A loop tyrosine flanked by acidic residues marks this site on XisI, a protein from Roseofilum, with a hydrophobic patch lying nearby. The binder is a nanobody, numbered sequentially along its chain rather than by an antibody scheme. All structures and binding outcomes here are computed predictions, not measurements.

Target: MDRLENYRHIIRTVLAEHLEWSKSRDIDETIAICDEETDNYLLMSVGWNGDRRIHGILAHLRIIDGLVHLEQNNVEYFAEDLVEQGIPEEVLVPAFCSPPTREAIAIPNDLRGV

Starting nanobody: QVQLVESGGGLVQPGGSLRLSCAASGFTFSLYQMTWVRQAPGKGPEWIAVIYAEGRTYRTDSTKGRFTISRDNAKNTLYLQMTSLKPEDTALYYCAKDRRRRGEISYRGPGTQVTVSS

That tyrosine, target Y77, starts out hydrogen bonded to binder Q33 and D98. In CDR1, binder T28 and Y32 hydrogen bond to target E89, while L31 rests against target L92 and P94. CDR2 meets target N73, N74, E76 and F96.

## Candidate 1

R102->L leaves predicted affinity essentially unchanged. Neither side chain keeps a lasting contact with the target from this CDR3 position, so the starting nanobody remains the working design.

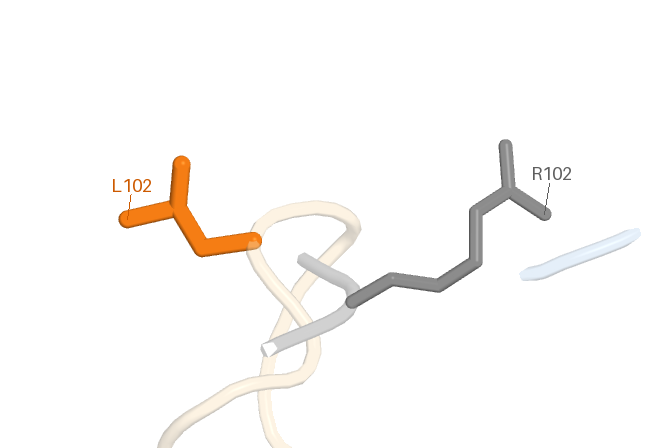
R102->L is shown with the old binder overlaid on the new pose, old side chain gray and new orange, and no target residue (blue elsewhere) near enough to draw. Here and below, any dashes link polar atoms that lie close in one sampled model; only those that persist from model to model count as bonds in the text.

## Candidate 2

K97->V + R101->Q is predicted to weaken binding. In CDR3, K97 only grazes target E80, and R101 grazes target Y77 and D81. The variant cannot be placed reliably, but losing positive charge near an acidic surface is a plausible cost.

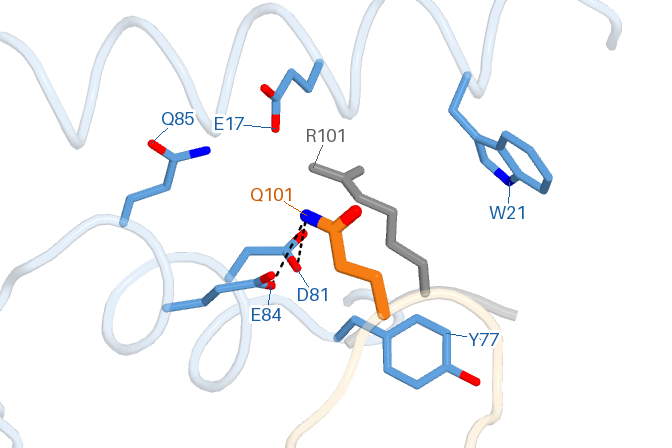
R101->Q appears with target W21, Y77, D81 and E84.

## Candidate 3

With A53->W + R101->W, predicted affinity is lower. The small A53 of CDR2 sits against target F96, where tryptophan may not fit. The new pose is uncertain, however, and the CDR3 swap could equally be responsible.

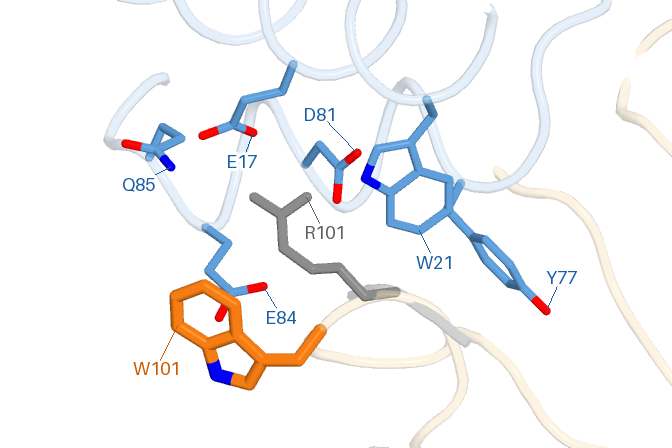
R101->W is drawn with target W21, Y77, D81 and E84.

## Candidate 4

The predicted effect of A53->V + R100->W is negative. Valine adds a branched side chain where alanine meets target F96, while binder R100 has no stable partner at this stage. Crowding or lost charge might matter, but there is no dependable pose to tell them apart.

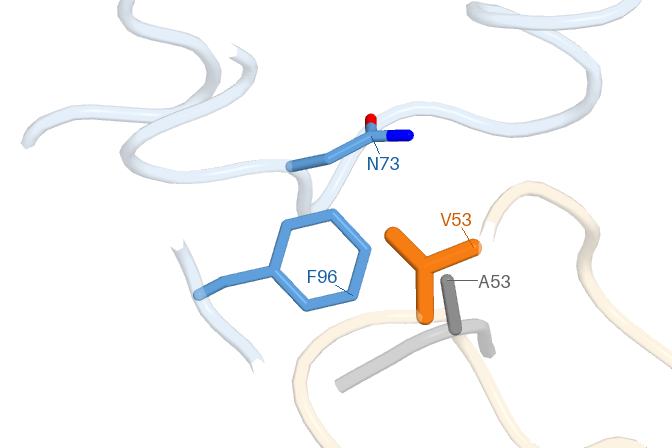
A53->V is shown beside target N73 and F96.

## Candidate 5

Predicted affinity decreases with Q33->G + Y58->D. Binder Q33 lies against target Y77 and hydrogen bonds to its backbone, whereas Y58 in CDR2 makes no lasting contact. Losing the glutamine is a plausible cause, though the variant's placement is unresolved.

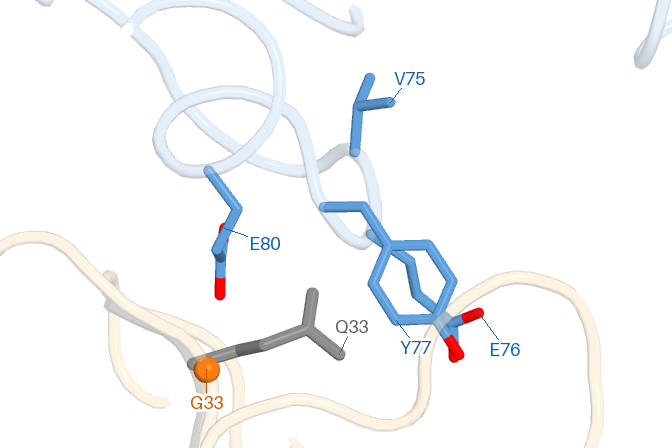
Q33->G appears with target V75, E76, Y77 and E80.

## Candidate 6

T28->Y + E54->K is predicted to weaken binding. Both swaps replace hydrogen bonding residues: binder T28 engages target E89, and binder E54 engages target N74 and the backbone of target N73. Without a trustworthy new pose, neither swap can be singled out. The working design is still the starting one.

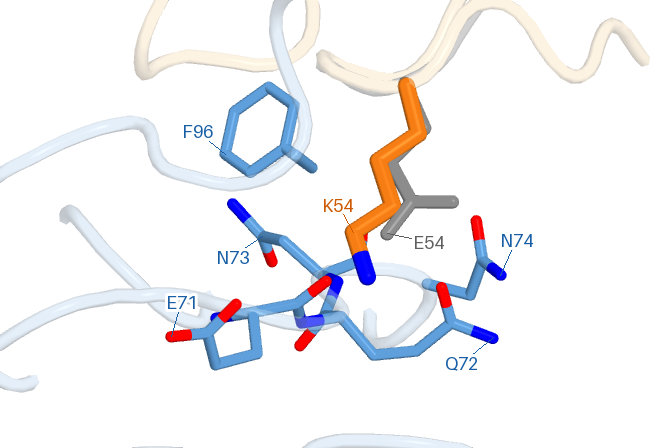
E54->K, overlaid on the earlier pose, is shown with target Q72, N73, N74 and F96.

## Candidate 7

With S30->A, predicted affinity is much higher. This CDR1 serine only brushes target P94 and F96, whereas alanine settles against target I105. Removing a hydroxyl probably suits these nonpolar surroundings. Farther away, binder R100 gains a salt bridge to target D81, which may also contribute. The swap enters the working design.

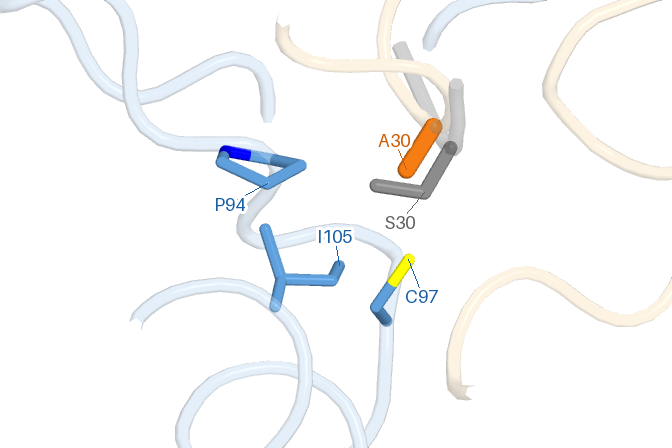
S30->A is drawn with target P94, C97 and I105.

## Candidate 8

E54->G + R56->V is predicted to strengthen binding. Binder E54 had leaned on target Q72, N73 and F96, with R56 scarcely reaching target N74. Now G54 bonds backbone to backbone with target N73, and the backbones of binder G54, G55 and V56 hydrogen bond to target N74. Binder V56 and Y52 also close around that asparagine.

Glycine's flexibility may let CDR2 fit more closely, although the swaps are not tested separately. Both are carried forward, despite the loss of links from binder Y52 to target E76 (a hydrogen bond) and from binder R100 to target D81.

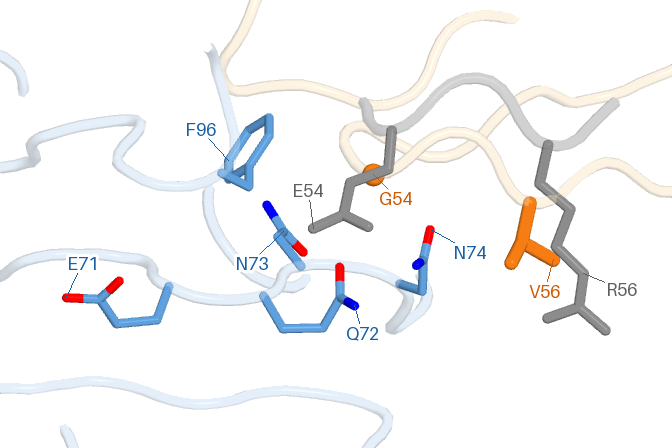
E54->G + R56->V appears with target Q72, N73, N74 and F96.

## Candidate 9

Predicted affinity decreases sharply with A30->L + D98->V. Leucine makes fuller contact than alanine, reaching target P94, C97 and I105, but binder T28 loses contacts with target E89 and binder L31 leaves target P94. In CDR3, valine cannot keep D98's hydrogen bond to target Y77. The cost may come from bulk displacing CDR1, from the lost bond, or both.

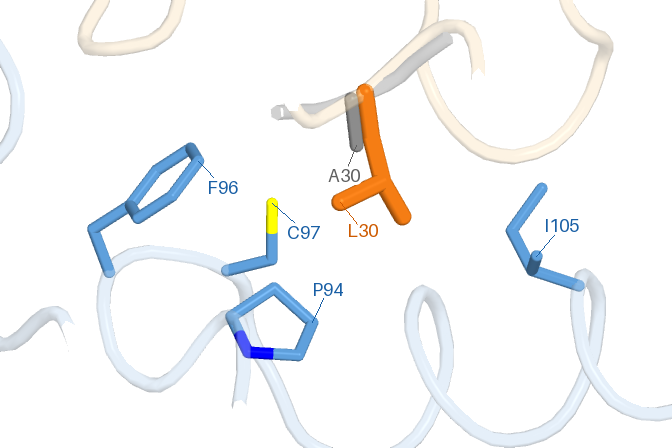
A30->L is shown with target P94, F96, C97 and I105.

## Candidate 10

For Q33->E + R99->V, the predicted effect is positive. Binder E33 keeps glutamine's hydrogen bonds with target Y77 and E80, but stops packing against Y77 and brings a like charge near E80. Binder position 99 is peripheral either way, skimming target E84 as arginine and target Y77 as valine.

These local contacts do not explain the gain, though a new salt bridge from binder R100 to target E84 may help. Both swaps join the working design.

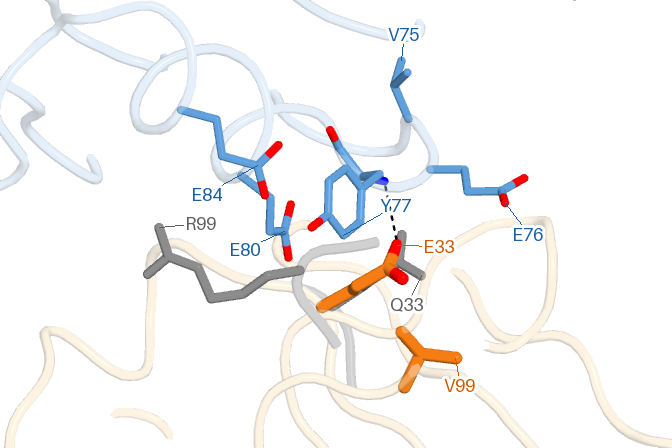
Q33->E + R99->V is drawn with target E76, Y77, E80 and E84.

## Candidate 11

D98->Y + R101->S is predicted to weaken binding greatly. In the working design, binder R101 now hydrogen bonds to target H18, lies against W21 and forms a salt bridge with E76. Serine trades all this for a hydrogen bond to target E84. Binder Y98 still touches target Y77 and removes a charge from near target E80 and E84, so losing arginine seems the likelier cause, though tyrosine's bulk could contribute.

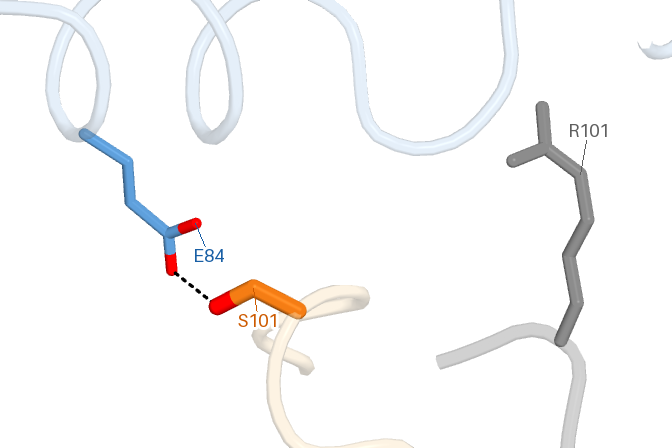
R101->S is shown near target E84, with the old binder overlaid on the new pose.

## Candidate 12

Predicted affinity is far lower with E33->K. Lysine forms a salt bridge with target E76, but the hydrogen bonds to target E80 and the Y77 backbone disappear. Binder Y32 also loses target V83, and binder R101 no longer packs against target E76. This lone swap suggests that hydrogen bond geometry matters more here than complementary charge.

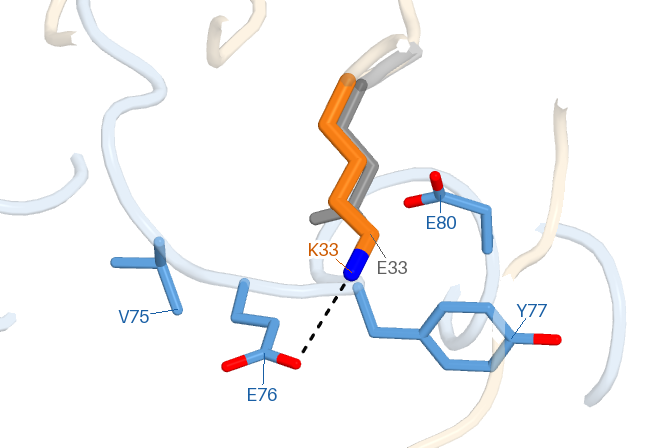
E33->K appears with target V75, E76, Y77 and E80.

## Candidate 13

R100->F has a strongly negative predicted effect. Phenylalanine preserves this CDR3 position's packing against target Y77, but cannot supply arginine's hydrogen bond to it or the salt bridge to target E84. Nonpolar contact alone appears insufficient.

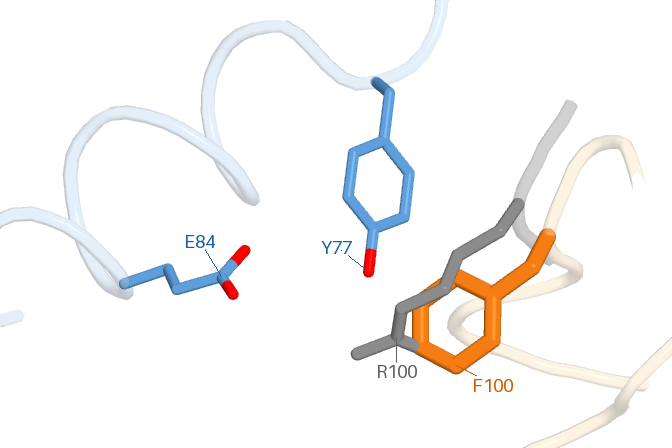
R100->F is drawn with target Y77 and E84.

## Candidate 14

With E33->Y + R101->G, predicted affinity decreases. Binder Y33 spreads over target E76, Y77 and E80 without glutamate's hydrogen bonds. Binder G101 offers a backbone hydrogen bond to target E76, but loses the salt bridge and the reach to target H18 and W21. Either loss could account for the result.

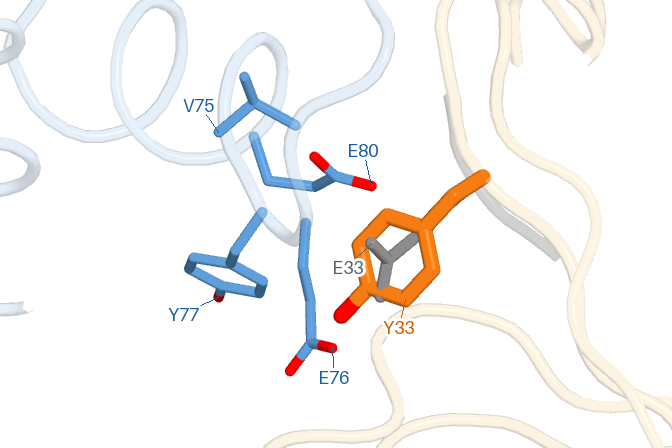
E33->Y is shown with target V75, E76, Y77 and E80.

## Candidate 15

L31->T + R101->K makes predicted affinity much lower. Threonine retains the backbone hydrogen bond to target N73 but loses leucine's packing against target E89, L92 and P94, and binder T28 loses part of its hold on E89. Lysine merely grazes target W21, so charge alone does not reproduce arginine's contacts in this variant. The cost cannot be divided between the swaps.

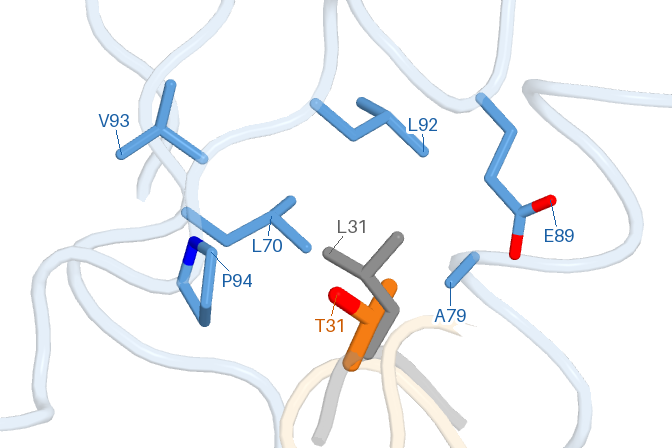
L31->T appears with target L70, A79, E89, L92 and P94.

## Candidate 16

F27->N + Y52->K is predicted to weaken binding substantially. In CDR2, lysine keeps tyrosine's contact with target N74 and E76 but loses V75. Binder F27 and its replacement hardly meet the target, yet binder T28 and L31 both lose contacts with target E89. The phenylalanine may therefore support the shape of CDR1, though this pair cannot establish that.

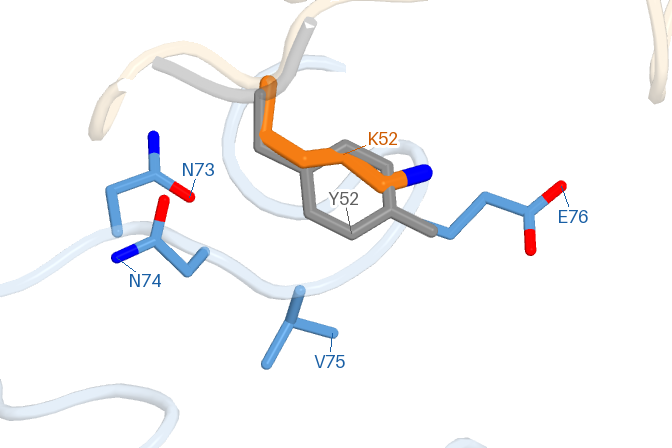
Y52->K is drawn with target N73, N74, V75 and E76.

## What this target wants

The best design overall is candidate 10, carrying S30->A + Q33->E + E54->G + R56->V + R99->V. Its predicted affinity is far higher than the starting nanobody's, and its interface is modelled with confidence.

Final nanobody: QVQLVESGGGLVQPGGSLRLSCAASGFTFALYEMTWVRQAPGKGPEWIAVIYAGGVTYRTDSTKGRFTISRDNAKNTLYLQMTSLKPEDTALYYCAKDVRRRGEISYRGPGTQVTVSS

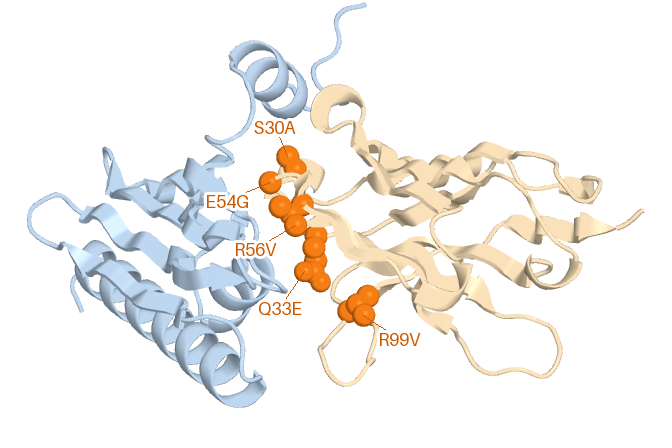
The final complex shows the target in pale blue and the binder in pale orange, with side chains changed from the start as orange spheres.

In CDR1, the predictions favor a small nonpolar residue at position 30, where alanine is the only gain traced to a single swap. They favor keeping leucine at 31 against target L92 and P94, with binder T28 and Y32 bonding to target E89. Position 33 appears to need a hydrogen bond acceptor, glutamate or glutamine, for the backbone of target Y77.

In CDR2, the favored arrangement is Y52 followed by compact A53, G54, G55 and V56, presenting backbone to target N73 and N74. In CDR3, it is arginine at both 100 and 101, the first engaging target Y77 and E84 and the second target H18, W21 and E76.

The predictions argue most directly against lysine at binder position 33 and phenylalanine at 100. Paired swaps also caution against extra bulk at 30 or 53, shortening L31, and replacing D98 or R101. Although the site is acidic, positive charge appears to help only where it fits the surrounding hydrogen bonds.